The target is a TetR family transcriptional regulator from Cellvibrionales.

Target sequence: MTTIKKTYHHGDLRRSLLDEAVEMIDELGFEGISMRKLADRVGVSRTALYHHFDSKQALLCAVAEDGFIHYTEILGRVARLSSGCHELRMRAYVAAYIDFAMEHSAYYDLMFGREIWKQAAASDSLKEVSYAAFKGFVKTVEQWQREGVLPMTADALRYSQVVWACLHGLSRLLIDGIYVDRGAREGMIDMATQILIQNLGKD

Starting minibinder sequence: DSEDDLSPKDKALLAIYKAMFTIIVGATDKYGDDADELEDEVFEFIFGTMKGNPLLKKMFFKFMDAWAAENQ

Structure prediction before any mutation:
């Protein structure tokens, strides 16, 4: 067990609470996190915690929101890379998506999980940030279509929705440990790239 | 602002919330992990039912802050 010490940054308790919540979810799962344990691990009172988050649900929504912000920053940077051929650019994006999902699975599980979305428990702020992330993805797909990286379609929105669903589905299966083959991650990245750029059968 | 500024209904709610807080915090301090989920549910109920009522929320926070100072 890593020694838990006061991680409270002066004047930024909210940030410390969010970071520690992610650590706790990674260690204990959603069932193992509680507002009391979180306050204890950060070294603050329950009262101080509740001044920032008035429920476990509000805390989880804030973590998910933070996840979408990081996700958008990382994938936006990769999407703006202009070097390399179409295949290398699309592969970099597919890899970055899957890498984010696997390396930050606590964030990913909250961002797309039943705990927040199925019960209509998502905060207005989370809904706004998640919608902005999807709109940004649609704009990225449209730009790639204009550049010839992805095929032109009559309905770019529906195309984008399906592309995202495919990336999500691959990521979900990898996170869940369905594929035990050592080459599965790289193989799926390669194949998803070929499908998206419509390079099947070409070598 | 004071508790006297609350409506009669909100004064009754505040009294109920104070009792719920005291009971559940005492229970989780005694039983630990076995009561943690229940505490989370109780606080979600309290803050959920005071939504849109900033004076009631302010008075409840004053109570919690005072409690924390007394019960370090």
């Amino acid at each position: 067990m890593t020694t838990i010490k006061k991680t409270y940054h002066h004047g930024d308790l909210r940030r410390s609470l969010l970071d520690e919540a992610v650590e706790m979810i990674d260690e204990l799962g959603f069932e193992g996190i509680s507002m009391r344990k979180l306050a204890d691990r950060v070294g603050v009172s329950r009262t101080a915690l509740y001044h920032h988050f008035d429920s476990k649900q509000a805390l989880l929504c804030a973590v998910a929101e933070d996840g979408f912000i990081h996700y958008t920053e990382i994938l936006g940077r990769v999407a703006r890379l202009s070097s390399g051929c179409h295949e290398l650019r699309m592969r970099a994006y597919v890899a970055a998506y899957i890498d984010f999902a696997m390396e930050h699975s606590a964030y990913y599980d909250l961002m797309f999980g039943r705990e927040i979305w199925k019960q209509a428990a998502a905060s207005d702020s989370l809904k706004e940030v998640s919608y902005a992330a999807f709109k940004g993805f649609v704009k990225t797909v449209e730009q790639w279509q204009r550049e010839g990286v992805l095929p032109m379609t009559a309905d770019a929105l529906r195309y984008s929705q399906v592309v995202w669903a495919c990336l999500h589905g691959l990521s979900r299966l990898l996170i869940d440990g369905i594929y035990v083959d050592r080459g599965a991650r790289e193989g799926m990245i390669d194949m998803a790239t070929q499908i998206l750029i419509q390079n099947l059968g070409k070598d | 602002d004071s508790e006297d500024d609350l409506s009669p209904k909100d004064k009754a709610l505040l009294a109920i919330y104070k009792a719920m807080f005291t009971i559940i915090v005492g229970a989780t301090d005694k039983y630990g992990d076995d009561a943690d989920e229940l505490e989370d549910e109780v606080f979600e109920f309290i803050f959920g039912t005071m939504k849109g009522n900033p004076l009631l929320k302010k008075m409840f926070f004053k109570f919690m802050d005072a409690w924390a100072a007394e019960n370090q």

All structures and effects of edits described here are computed predictions, not measurements.

## Candidate 1

Problem: What do the binder edits F43→W + F61→Y, in helices 2 and 3, do?

Solution: Predicted affinity falls. Originally both phenylalanines rest against target Y50, and F61 also meets target H51. The edited binder cannot be placed reliably. Larger rings may crowd this patch, but neither edit can be blamed alone.

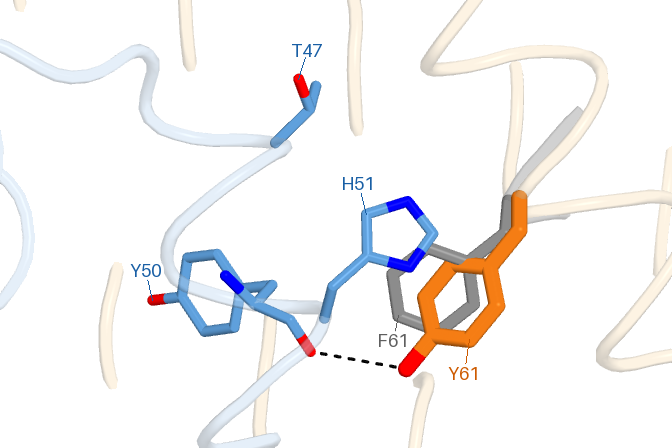
F61→Y is shown near target T47, Y50 and H51, with the old side chain gray, the new one orange and target residues blue. Throughout, dashed lines are the polar contacts of just the one model drawn; the text follows the consensus of the predictions, so the two can differ.

## Candidate 2

Problem: How does the starting design respond to F43→T in helix 2?

Solution: Predicted affinity holds steady. Threonine still lies against target Y50 and adds a hydrogen bond to it, while binder E39 and M64 also gain contacts there. A ring at position 43 seems dispensable, but the edit is not kept.

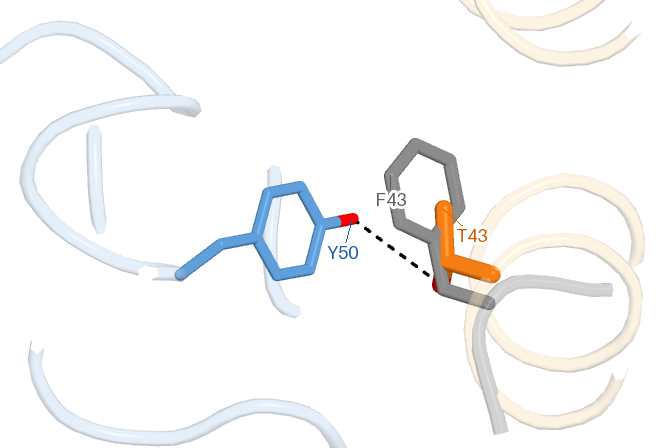
F43→T is shown beside target Y50.

## Candidate 3

Problem: What follows from M59→L in helix 3?

Solution: There is little change in predicted affinity. Neither hydrophobic side chain makes lasting contact with the target, which may explain why. The starting design stays.

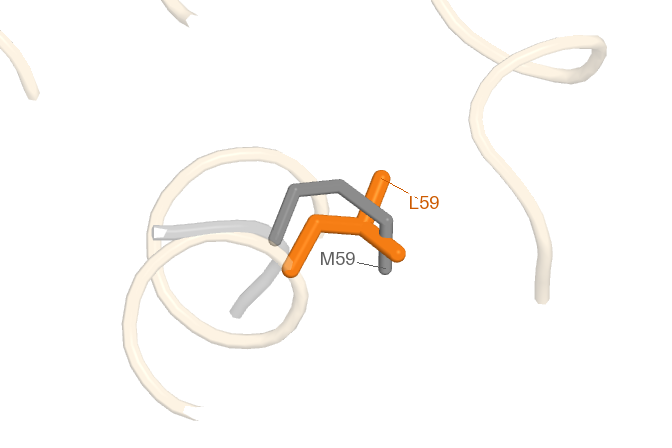
M59→L is shown with no target residue close enough to draw.

## Candidate 4

Problem: How does D36→E + D40→N, in helix 2, fare?

Solution: The pair lowers predicted affinity. E36 preserves the hydrogen bond to target S34 and the salt bridge to target R36. Binder D40 sits against target S34, M35 and K56 and hydrogen-bonds to the M35 backbone, whereas neutral N40 only grazes M35 and K56. Binder K57 also loses its salt bridge to target D54. Removing the acid at position 40 is a plausible cause, though it is not isolated.

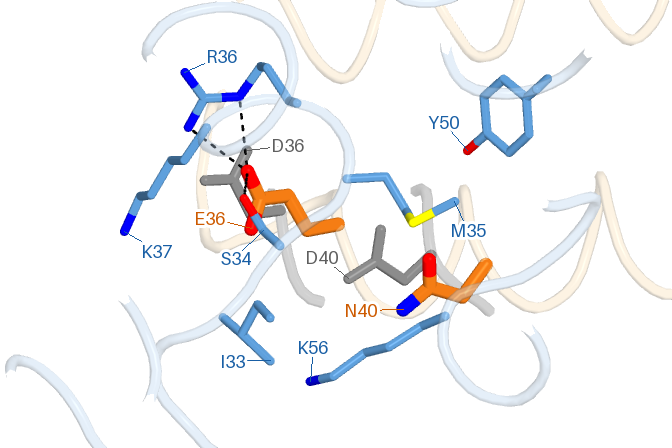
D36→E + D40→N is shown with target residues including S34, M35, R36 and K56.

## Candidate 5

Problem: What happens when F47→Y adds a hydroxyl in helix 2?

Solution: Predicted affinity stays level, so F47 remains. The ring keeps its contact with target D54 but leaves target Y50. Among other shifts, binder D40 trades target S34 and M35 for a salt bridge with K56, so gains and losses may cancel.

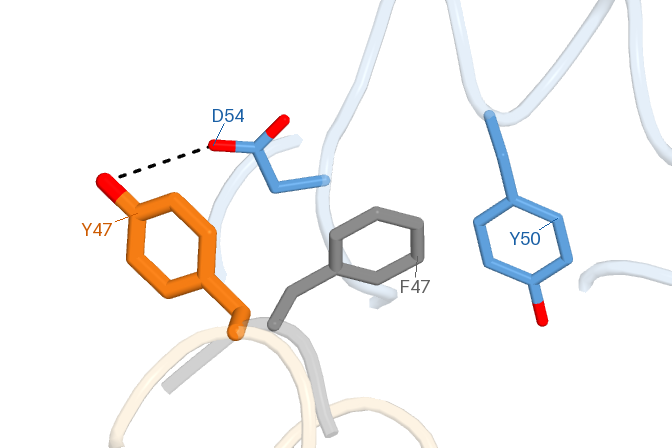
F47→Y is shown beside target Y50 and D54.

## Candidate 6

Problem: What is the effect of T28→A + F43→D, in helices 1 and 2?

Solution: Predicted affinity falls sharply, and no dependable binding arrangement emerges. Alanine lacks the hydroxyl with which T28 can hydrogen-bond to target R46. Aspartate puts a charge where F43 covers target Y50, and burying it could be costly, although the edits are not tested separately.

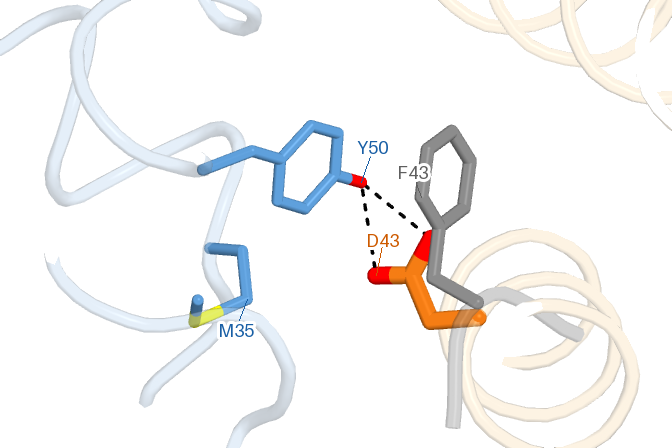
F43→D is shown near target M35 and Y50.

## Candidate 7

Problem: Where does D36→T + D40→Q, in helix 2, lead?

Solution: Predicted affinity drops. T36 gives up target S34 and holds target R36 by a hydrogen bond instead of a salt bridge. Q40 retains target S34 and M35 but loses K56, and binder D33 loses its salt bridge to target K37. Removing two acids probably weakens attraction to this basic patch.

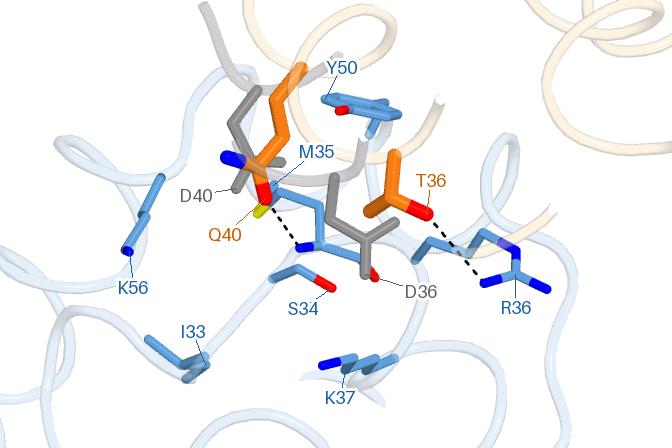
D36→T + D40→Q is shown with target residues including S34, M35, R36, K37 and K56.

## Candidate 8

Problem: What comes of G32→L + D36→S, in a loop and the adjoining helix 2?

Solution: Predicted affinity is essentially unchanged, and the pair is set aside. Leucine rests on target R36, which glycine hardly reaches. Serine replaces the salt bridge to R36 with a hydrogen bond and loses target S34. The added packing may offset those losses.

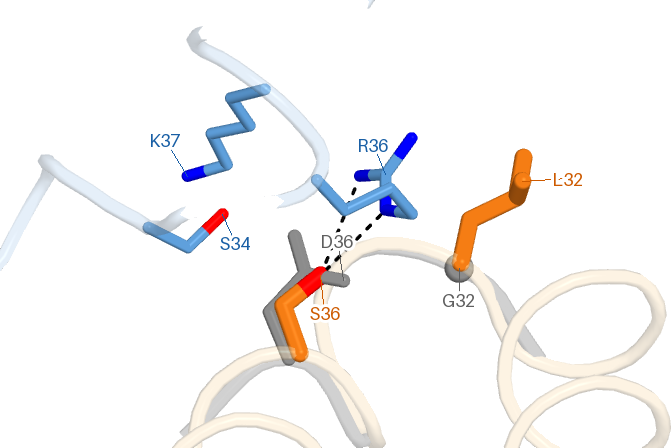
G32→L + D36→S is shown near target S34, R36 and K37.

## Candidate 9

Problem: How does T28→S + F45→K, in helices 1 and 2, compare with the starting design?

Solution: Predicted affinity rises, making this the best design so far. S28 loses threonine's hydrogen bond to target R46 and only brushes target R36 and R46. Position 45 has no stable target contact before or after. Binder E39 gains a hydrogen bond to target Y50, but that also appears in candidates that do not improve, so the contacts leave the rise unexplained.

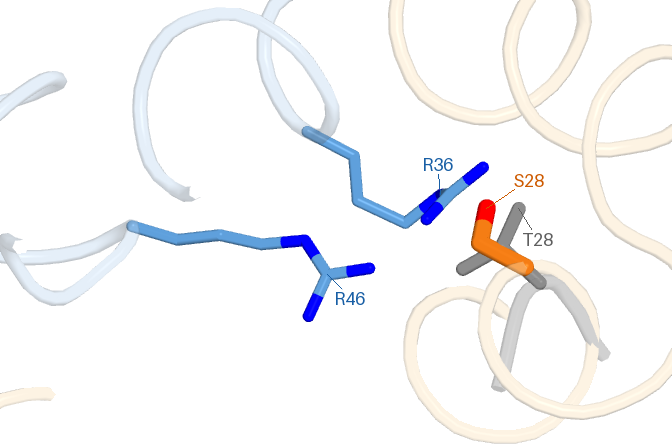
T28→S is shown near target R36 and R46.

## Candidate 10

Problem: With S28 and K45 carried forward, what does G48→K in helix 2 do?

Solution: Predicted affinity hardly moves. Neither glycine nor lysine engages the target consistently, so the new charge apparently finds no partner there. G48 is retained.

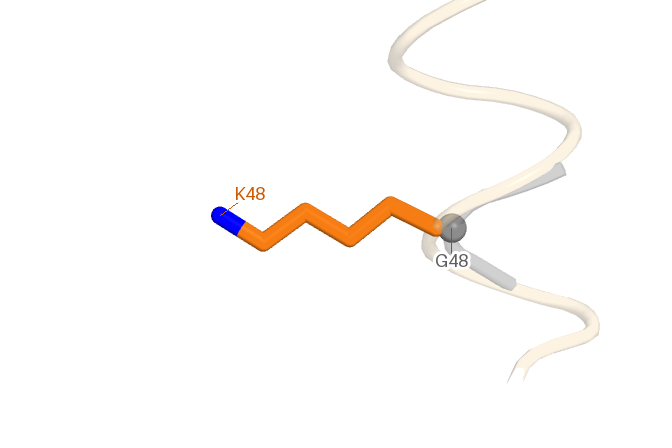
G48→K is shown with no target residue near enough to draw.

## Candidate 11

Problem: What results from E39→R + E44→Y in helix 2?

Solution: A large fall in predicted affinity follows, and the binder's placement becomes uncertain. Beforehand, E39 forms a salt bridge with target R46 and a hydrogen bond with target Y50, while E44 touches target S55. Arginine at position 39 would plausibly repel R46, though the bulky tyrosine may contribute too.

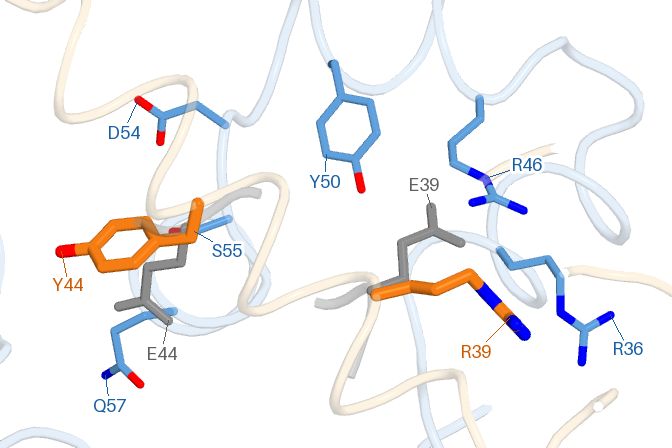
E39→R + E44→Y is shown with target residues including R46, Y50 and S55.

## Candidate 12

Problem: How does F43→T fare in the binder carrying S28 and K45?

Solution: It raises predicted affinity and joins the best design so far. Threonine keeps the contact with target Y50 and adds a hydrogen bond, and binder F21 now settles against Y50 as well. The smaller side chain may make room for that ring. The same edit is neutral in candidate 2, so its value appears to depend on the surrounding sequence.

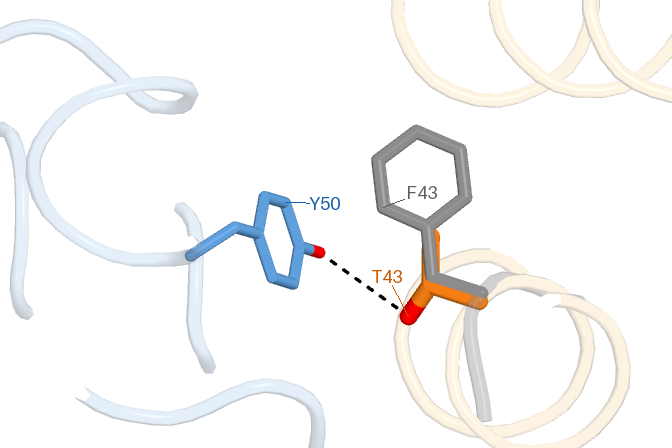
F43→T is shown next to target Y50.

## Candidate 13

Problem: What happens with F21→Y + E39→L, in helices 1 and 2?

Solution: Predicted affinity falls steeply. Y21 leaves target Y50 and merely skims target T47. L39 loses glutamate's salt bridge to target R46 and its hydrogen bond to Y50, although binder S28 gains a hydrogen bond to R46. Together with candidate 11, this suggests that the acid at position 39 matters, but neither candidate isolates it.

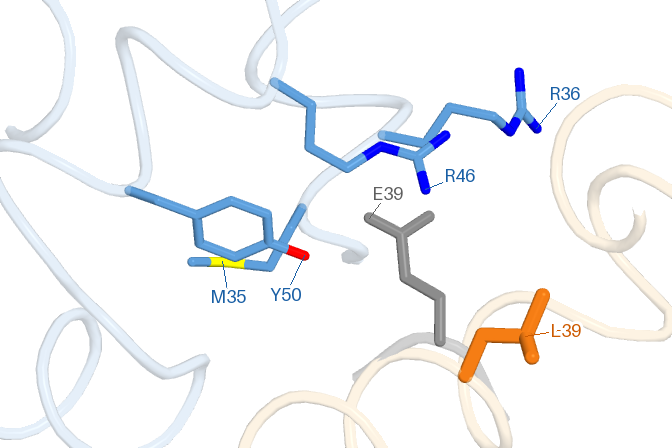
E39→L is shown near target M35, R36, R46 and Y50.

## Candidate 14

Problem: What is the outcome of I16→A + F63→D, in helices 1 and 3?

Solution: Predicted affinity rises, and both edits are kept. Neither position holds a target contact before or after. Elsewhere, binder V25, F61 and Q72 gain contacts with target R46, T47 and S45, respectively, while binder D40 loses target S34 and its hydrogen bond to the M35 backbone. The effect may be indirect, perhaps through a shift in how the helices sit.

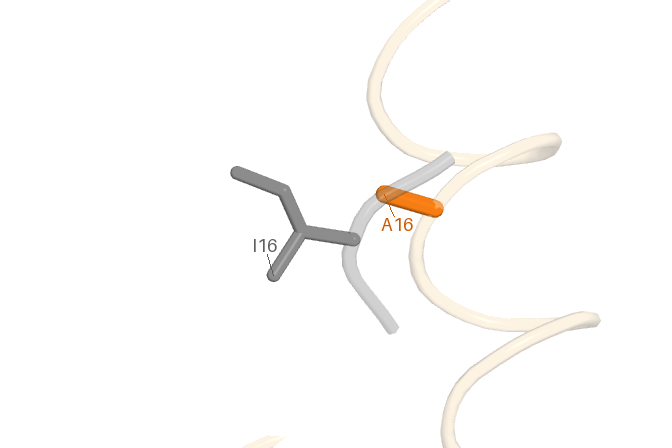
I16→A is shown with no target residue within drawing range.

## Candidate 15

Problem: How does the best design so far respond to D36→E + D40→P in helix 2?

Solution: Its predicted affinity falls. E36 keeps its links to target S34 and R36 and adds a salt bridge to target K37. However, P40 loses the contact with target K56, and binder T43 loses its hydrogen bond to target Y50. Proline removes an acid and may also distort the helix.

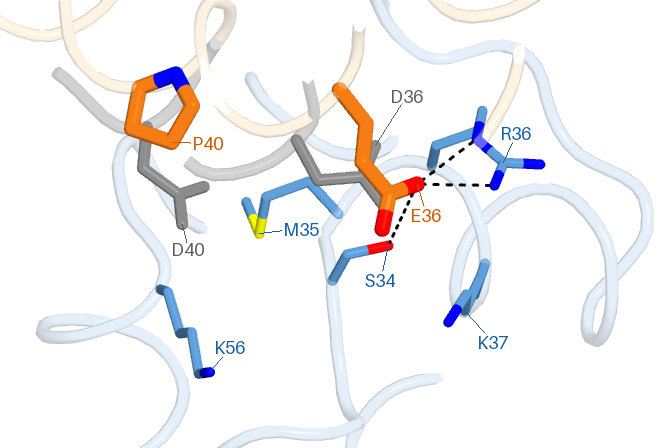
D36→E + D40→P is shown near target S34, M35, R36, K37 and K56.

## What the predictions favor

The best design overall is candidate 14, carrying I16→A + T28→S + F43→T + F45→K + F63→D. Its interface is confidently modelled, and its predicted affinity is far above that of the start.

Final sequence: DSEDDLSPKDKALLAAYKAMFTIIVGASDKYGDDADELEDEVTEKIFGTMKGNPLLKKMFFKDMDAWAAENQ

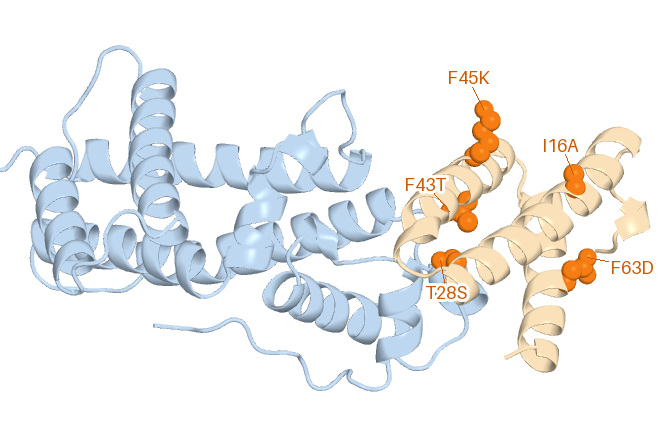
The final complex is shown with the target pale blue, the binder pale orange and side chains that differ from the start as orange spheres.

The predictions favor acidic binder side chains facing the target's basic ones: D29 and E39 at target R46, D33 at target R36 and K37, D36 at target R36, and D40 beside target K56. Binder K57 supplies the opposite charge for target D54.

Around target Y50, they favor aromatic packing from binder F21, F47 and F61, with hydrogen bonds from E39 and a small, uncharged T43. Binder V25, M64 and Q72 extend the interface to target R46, T47 and S45, respectively. Positions without direct contact are also worth varying, as is retrying a neutral edit once the sequence has changed.

The predictions argue against replacing the binder's acids at positions 39 and 40, placing proline within helix 2, or putting tryptophan or aspartate at position 43. Each of these cautions rests on paired edits, so the share of each single edit remains uncertain.